Swaps in a minibinder against a phage gpG-like protein

Target, a phage gpG-like protein from Sphingobium jiangsuense: MKIAGMKAHKARLKRIRGPQMIREVGKAIKTASEIMEKAAQISITTGSTAAKGQHRPSAPGTPPNNDLGGLADSIESVMTGPLAAEVSANARYAAIQEFGGTVNNPGGQPYFIKNGEFIPVSKSSPHAGRLPKTKPHQITLPERPYMRPAAQKTRPKAQKLVAAAVKKVANGGTL

Starting binder: QSLPDRLNVVIRALKRKSPDAPVRYRILIYPAGAPEPDDPDAPDDPDAPPYVKTEEQFFDLIEEILSQ

Predicted structure:
């Protein structure tokens, strides 16, 4: 065994098993998490564009009034370890939007009828006590996923980013 | 290329603790032998090694891949 060949081999192993590898792969994972975060936010706002005329007050048999801007703003990415990340949607209604499901509406929403149209009134309005109120009922909501498609779109990009980071370090890295 | 075929990055939904819990996805590195597709309702295999949890596990994985 040549001393020079053993020295080069040991140097390569130190680079591959060194902190530069963790930094470069960690950067790739972090970038993937940011890509997914943005893809989910775009999915929400693009869907909001398609449903633009549907921003209306809650009415009997309709979904709760959701703030899609607040949902998009609630999406965060964070490193959970040197080689792991988490992307979360943190709005109170994030899960019902993503998965759908059944919600119990307790009723008690004041309203009046104008020209055959249901008009909800704020519970804090001075008129609310004199108005009829909605009855308790269940609403079944369809799923409108935003996180799942973002994850699906991001996975091949994340694969490429991590593979590129490993190759970069293995081939000598950034000097 | 052997490296892209031997290193798997998976984006997996976490179980929710309650109906109102956040929707959370984790980005993880798995050893060779790609895990099942991401399905939020699919159980994890309790007997399979899960994702790479430590730097040492990652170093062992990468050294094995690059030595081939």
């Amino acid at each position: 065994m040549k001393i020079a060949g053993m020295k080069a081999h040991k140097a390569r192993l130190k680079r591959i098993r060194g902190p530069q590898m963790i930094r470069e792969v960690g950067k790739a994972i972090k970038t993937a998490s940011e890509i997914m975060e943005k893809a989910a936010q775009i999915s929400i706002t693009t869907g909001s564009t398609a449903a633009k005329g549907q921003h209306r007050p809650s009415a009997p048999g309709t979904p709760p009034n959701n703030d899609l801007g607040g949902l998009a703003d609630s999406i965060e990415s964070v490193m959970t370890g040197p080689l792991a990340a988490e992307v979360s949607a943190n709005a109170r209604y994030a899960a019902i939007q993503e998965f759908g499901g059944t919600v119990n509406n307790p009723g008690g929403q004041p309203y009046f009828i104008k020209n055959g149209e249901f008009i909800p009134v704020s519970k804090s309005s001075p008129h609310a006590g004199r108005l009829p109120k909605t009855k308790p009922h269940q609403i079944t909501l369809p799923e409108r996923p935003y996180m799942r498609p973002a994850a699906q779109k991001t996975r091949p990009k994340a694969q490429k980013l991590v593979a590129a980071a490993v190759k970069k370090v293995a081939n000598g890295g950034t000097l | 290329q052997s490296l892209p075929d031997r290193l798997n990055v998976v984006i997996r939904a976490l179980k929710r603790k309650s109906p109102d819990a956040p929707v959370r996805y984790r980005i993880l590195i798995y050893p060779a032998g790609a895990p099942e597709p991401d399905d939020p309702d699919a159980p994890d295999d309790p007997d399979a090694p899960p994702y790479v949890k430590t730097e040492e596990q990652f170093f062992d994985l990468i050294e094995e891949i690059l030595s081939q």

The site combined a target strand, around A85 to A89, with neighboring helices. The binder's second strand paired with that strand, its first strand lay along target R155 to V162, and its helix sat near target R17 to V25. All structures and binding outcomes were inferred by computation, with nothing measured. Each trial altered the working design, the best so far, and swaps were discarded unless noted as kept.

Trial 1 swapped P to A at position 4, in a loop where proline made a backbone hydrogen bond to target Q159. The swap was flagged as a possible no-op for predicted affinity. Alanine only grazed target Q159 and A163, so that bond seemed dispensable.

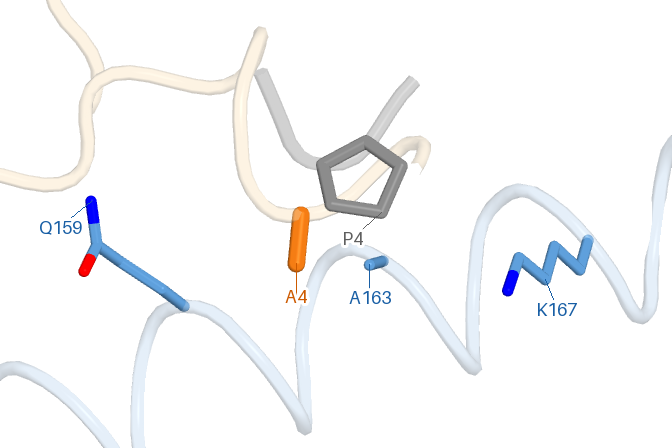
P to A at position 4 near target Q159, A163 and K167, with the old side chain gray, the new one orange and target residues blue. Throughout, dashed lines are the polar contacts of just the one model drawn; some don't hold up in repeat predictions, and the text doesn't count them.

Trial 2 swapped P to H at position 22 and L to A at position 66. The loop proline had grazed target A89 and N90, and the helix leucine had packed against target I16. The change hurt predicted binding. Histidine hydrogen-bonded to target N90, but alanine made no lasting contact and binder R26 lost its salt bridge to target E86. Those losses may have outweighed the new bonds.

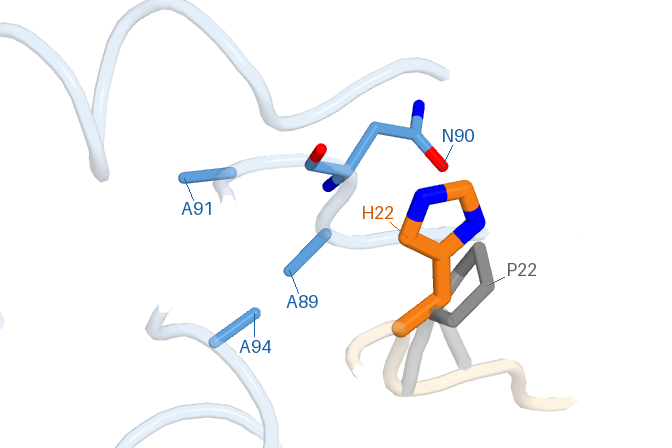
P to H at position 22, with target A89, N90, A91 and A94.

Trial 3 swapped I to T at position 27 and F to R at position 59. The strand isoleucine had touched target I29, A32 and S33, and the helix phenylalanine target R17, G18, M21 and I22. The variant was predicted to associate about as readily as the working design. Threonine kept target I29 and the backbone pairing with A85. Arginine lay against target R17 and I22 and hydrogen-bonded to the R17 backbone, perhaps offsetting lost packing.

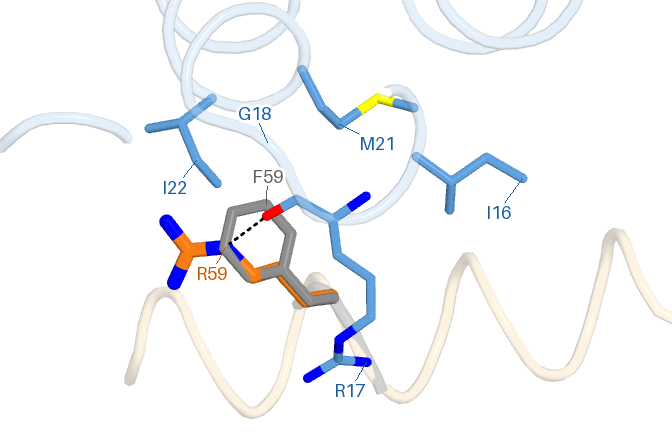
F to R at position 59, with target I16, R17, G18, M21 and I22.

Trial 4 swapped L to Y at position 7 and A to Y at position 21. Leucine had touched target V162 and made a backbone hydrogen bond to Q159, while alanine had grazed target A95. With both included, the binder was expected to track the working design closely. Binder Y7 retained those contacts and added hydrogen bonds to the target backbone at Q159 and A163. Binder Y21 stayed peripheral. Loss of the salt bridge to target E86 may have cancelled any gain.

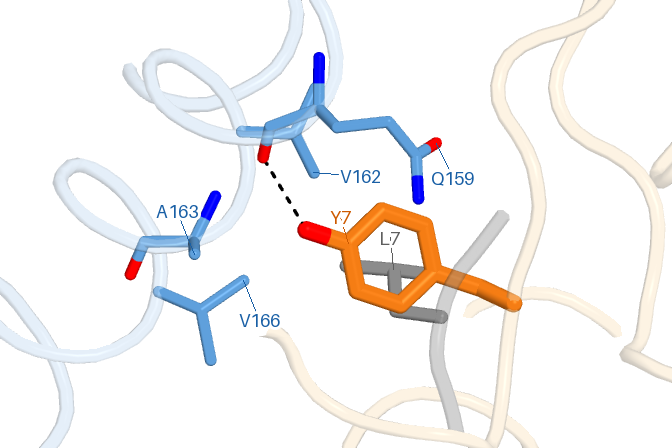
L to Y at position 7, with target Q159, V162, A163 and V166.

Trial 5 swapped P to A at position 40, which had brushed target F99, and E to D at position 55, which had rested on target I22 and P82. The flag was for little change in predicted affinity. Alanine made no steady contact, and the shorter acid reached only target I22, suggesting that the lost contacts were marginal.

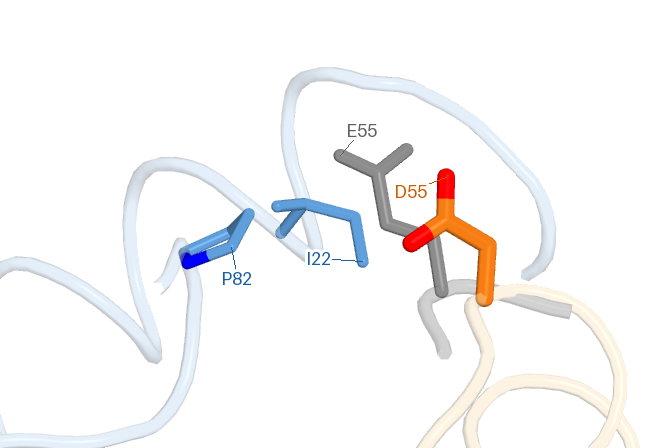
E to D at position 55, with target I22 and P82.

Trial 6 swapped V to S at position 9 and Y to G at position 25, both in strands. Valine had packed against target A158, Q159 and V162, and tyrosine against target M36, M147 and A151. The change hurt modelled binding. Serine made only glancing contact, and glycine kept just the backbone pairing with target V87. Uncovering these largely nonpolar patches was the likely cost, though the two effects could not be separated.

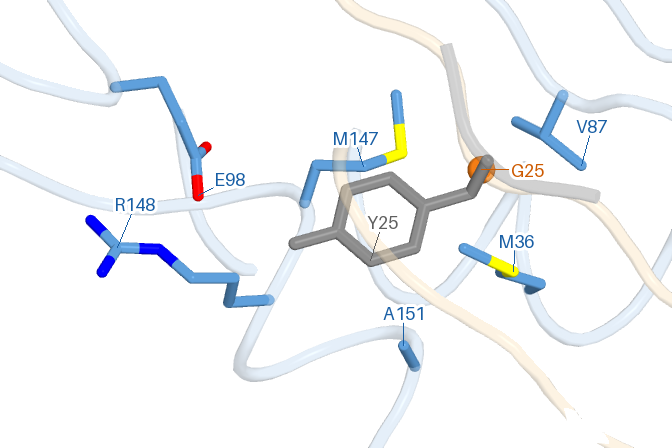
Y to G at position 25, with target M36, V87, E98, M147, R148 and A151.

Trial 7 swapped I to Q at position 27, where isoleucine covered target I29, A32 and S33. Predicted association was about as favorable as in the working design. Glutamine gave up target A32 and S33 but still touched target I29 and hydrogen-bonded to its backbone, which may have compensated.

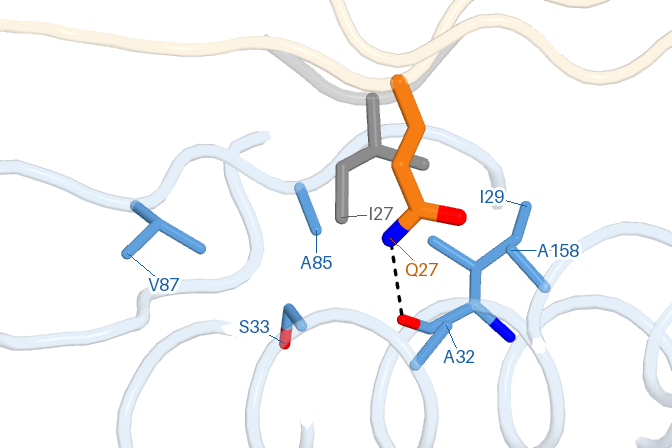
I to Q at position 27, with target I29, A32, S33, A85, V87 and A158.

Trial 8 swapped I to V at position 27, over the same target I29, A32 and S33. With valine there, the binder was expected to keep pace with the working design. Valine touched target I29, S33 and A85. Every residue tried here preserved the backbone pairing with target A85, which probably mattered more than the side chain.

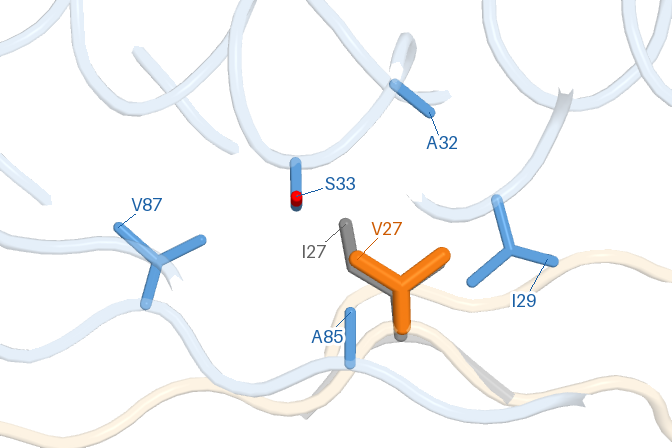
I to V at position 27, with target I29, A32, S33, A85 and V87.

Trial 9 combined P to A at position 4 with F to R at position 59. Proline had bonded through its backbone to target Q159, and phenylalanine had covered target R17, G18, M21 and I22. The pair was flagged for a possible gain in predicted affinity, and both swaps were kept. Alanine now packed against target A163, V166 and K167, binder L3 reached target I16, and arginine touched only target I22. The binder's N-terminal loop may have settled more snugly, but both swaps had appeared in neutral trials, so neither could take the credit alone.

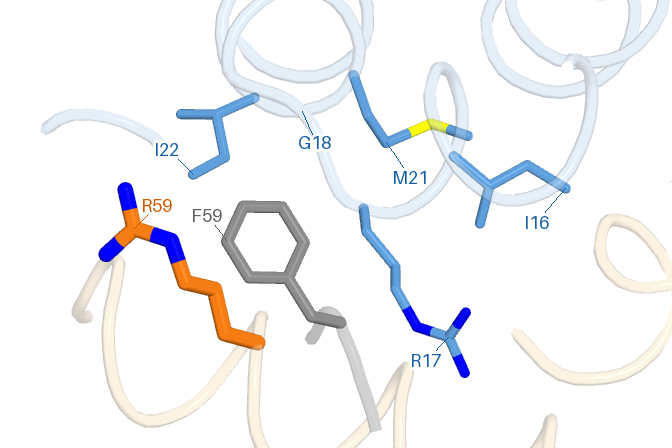
F to R at position 59, with target I16, R17, G18, M21 and I22.

Trial 10 swapped I to V at position 11, which had touched target T154 and R155, and Y to L at position 30, which had no steady target contact. The change was neutral for predicted binding. Valine touched target A151 and R155 and kept a backbone hydrogen bond to R155, while leucine stayed off the interface. A smaller branched side chain apparently sufficed at position 11.

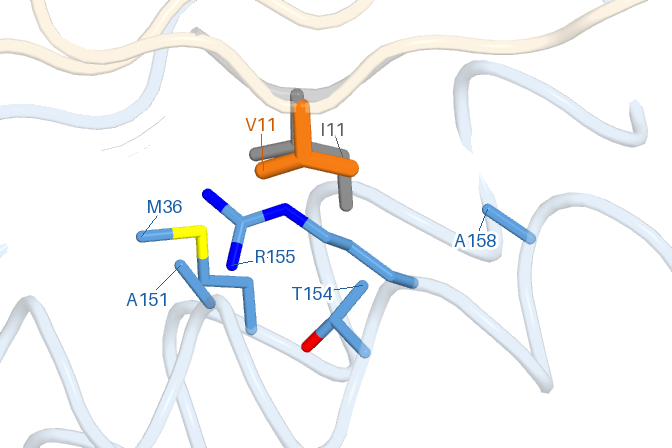
I to V at position 11, with target M36, A151, T154, R155 and A158.

Trial 11 swapped Y to R at position 25 and T to M at position 54. Tyrosine had covered target M36, M147 and A151, and threonine had grazed target L83. The variant was predicted to associate less readily than the working design. Methionine made no lasting contact, while arginine reached the same residues as tyrosine. A charged group probably suited that nonpolar patch less well than an aromatic ring, although the swap was not isolated.

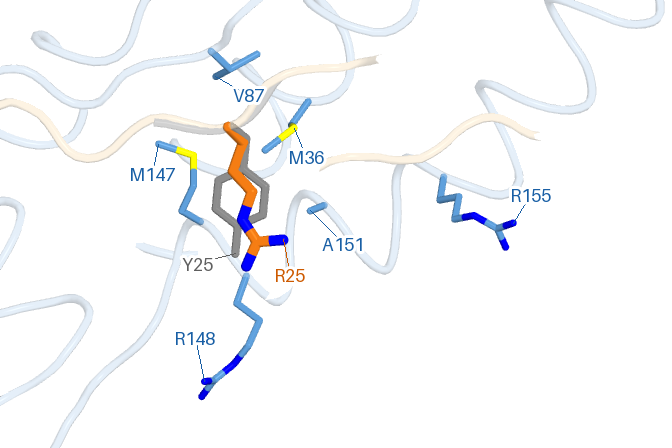
Y to R at position 25, with target M36, V87, M147, R148, A151 and R155.

Trial 12 swapped L to Y at position 3 and I to Y at position 29. Leucine had touched target I16 and V166, and isoleucine target V25 and V162. With both included, the binder was expected to underperform the working design. Binder Y29 added target I29 and L83, but binder Y3 traded target I16 for K167, and binder A4 lost target V166 and K167. The larger rings may have unsettled the N-terminal loop.

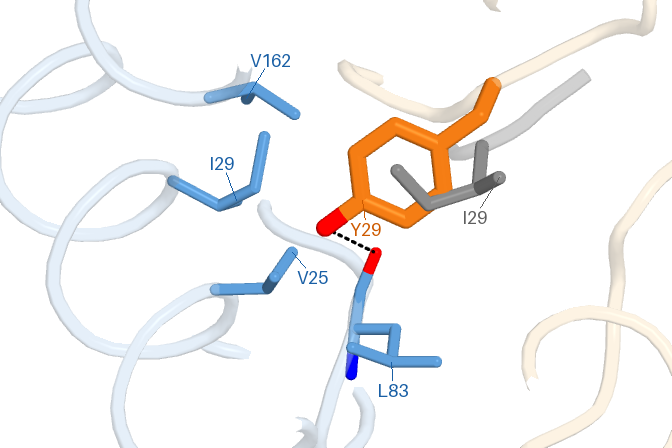
I to Y at position 29, with target V25, I29, L83 and V162.

Trial 13 swapped V to P at position 9 and V to R at position 23. The first valine had touched target I29, A158, Q159 and V162, and the second target A94, A95, E98 and M147. The flag was for a possible loss of predicted affinity. Proline, which has no amide hydrogen, lost a backbone bond to target Q159. Arginine touched only target F99 and lost the backbone pairing with A89. Either disruption could have been responsible.

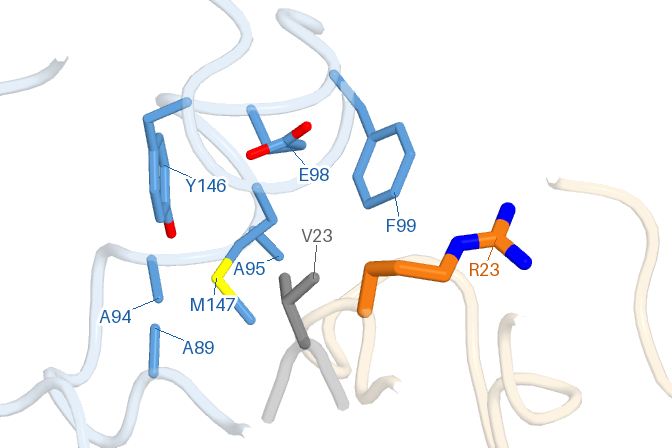
V to R at position 23, with target A89, A94, A95, E98, F99, Y146 and M147.

Trial 14 swapped I to V at position 11, beside target T154 and R155, and I to L at position 29, beside target V25 and V162. The change left modelled binding about the same. Valine again touched target A151 and R155, and leucine retained only target V25. Both positions seemed to tolerate similar aliphatic side chains.

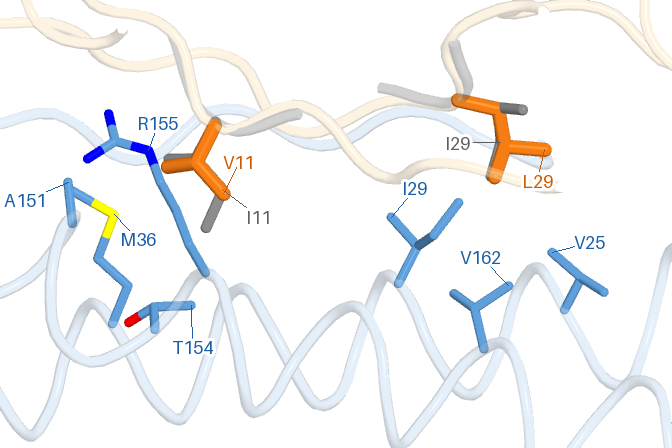
I to V at position 11 and I to L at position 29, with target V25, I29, M36, A151, T154, R155 and V162.

Trial 15 swapped A to L at position 13, a strand residue with no steady target contact. The variant was predicted to associate more readily than the working design, and the swap was kept. Leucine reached target F99 with no other contacts changing, so added hydrophobic packing against that ring was the likely reason.

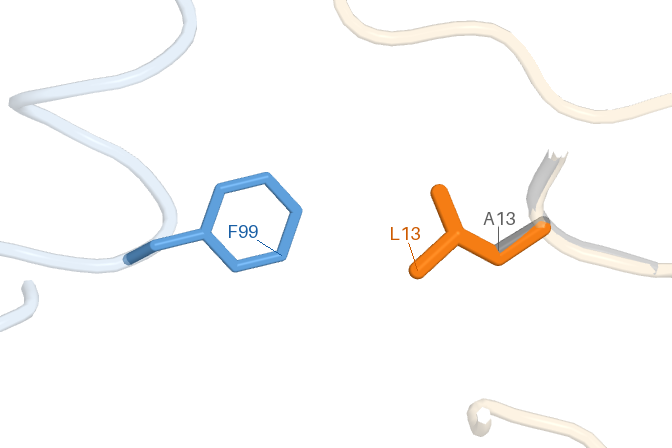
A to L at position 13, with target F99.

Trial 16 swapped L to I at position 7, whose only contact by then was a backbone hydrogen bond to target Q159. With isoleucine included, the binder was expected to stay level with the working design. The bond persisted, probably because it depended little on the side chain.

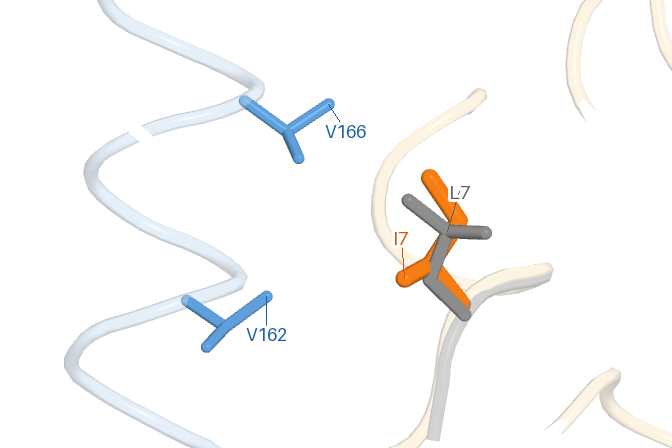
L to I at position 7, with target V162 and V166.

Trial 17 swapped V to F at position 9 and F to S at position 58. Valine had packed against target A158, Q159 and V162, and phenylalanine against target M21, I22 and L83. The pair was flagged for a large loss of predicted affinity. Binder F9 kept target A158 and V162, but positions 7 and 9 both lost their backbone bonds to target Q159. Serine touched only target P82 and L83. Crowding at the strand and lost hydrophobic cover at the helix may both have contributed.

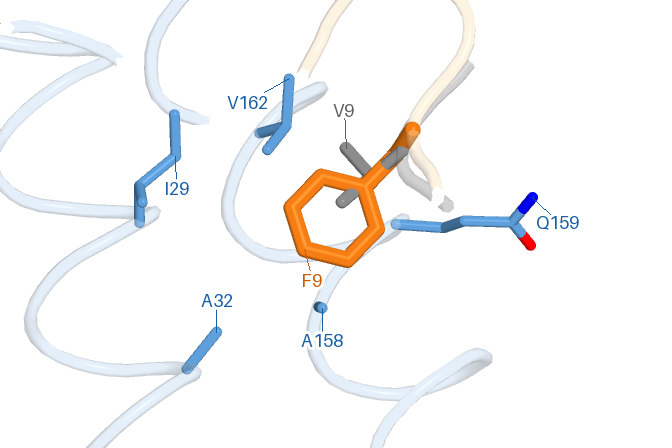
V to F at position 9, with target I29, A32, A158, Q159 and V162.

Trial 18 swapped L to Y at position 3, which had bridged target I16 and V166, and P to Y at position 22, which had touched target N90. The change hurt predicted binding. Binder Y22 still touched target N90, but binder Y3 kept only target I16. Binder A4 lost target K167, and the salt bridge from binder R26 to target E86 disappeared. As in trial 12, tyrosine seemed unable to bridge the residues that leucine had, though it was never tested alone.

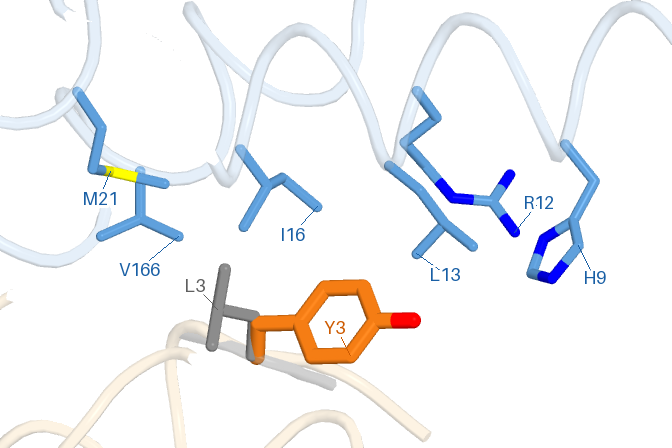
L to Y at position 3, with target H9, R12, L13, I16, M21 and V166.

The best design came from trial 15. It carried P to A at position 4, A to L at position 13 and F to R at position 59, and was predicted to bind better than the start, with a confidently modelled interface.

Final binder: QSLADRLNVVIRLLKRKSPDAPVRYRILIYPAGAPEPDDPDAPDDPDAPPYVKTEEQFRDLIEEILSQ

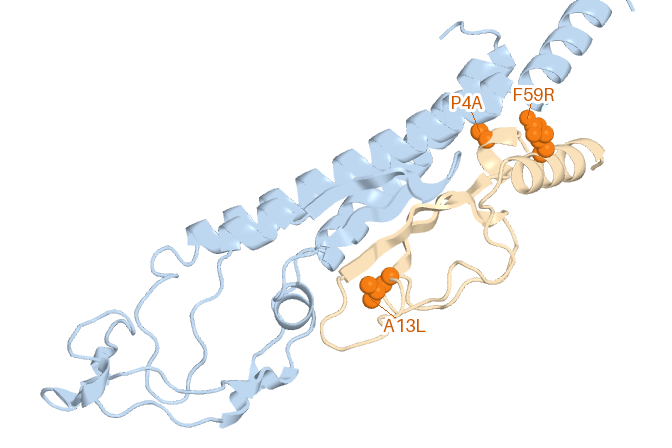
The final complex, with the target pale blue, the binder pale orange and side chains that differ from the start as orange spheres.

For this target, the predictions favored a binder strand paired through positions 23, 25 and 27 with target A89, V87 and A85, surrounded by nonpolar packing. They favored compact valines at binder positions 9 and 23, an aromatic at 25 over target M36 and M147, phenylalanine at 58 against target M21, I22 and L83, and leucine at 3 between target I16 and V166. Leucine at 13, reaching target F99, was the one isolated gain, while alanine at 4 and arginine at 59 helped as a pair. Binder R26 and E63 supplied salt bridges to target E86 and R17. Positions 7 and 27 accepted varied side chains, and 11 and 29 accepted similar aliphatic ones.

The predictions disfavored variants with serine, proline or phenylalanine at binder position 9, arginine at 23, glycine or arginine at 25, serine at 58, or tyrosine at 3. Each of those came with a second swap, so they remained cautions rather than isolated effects.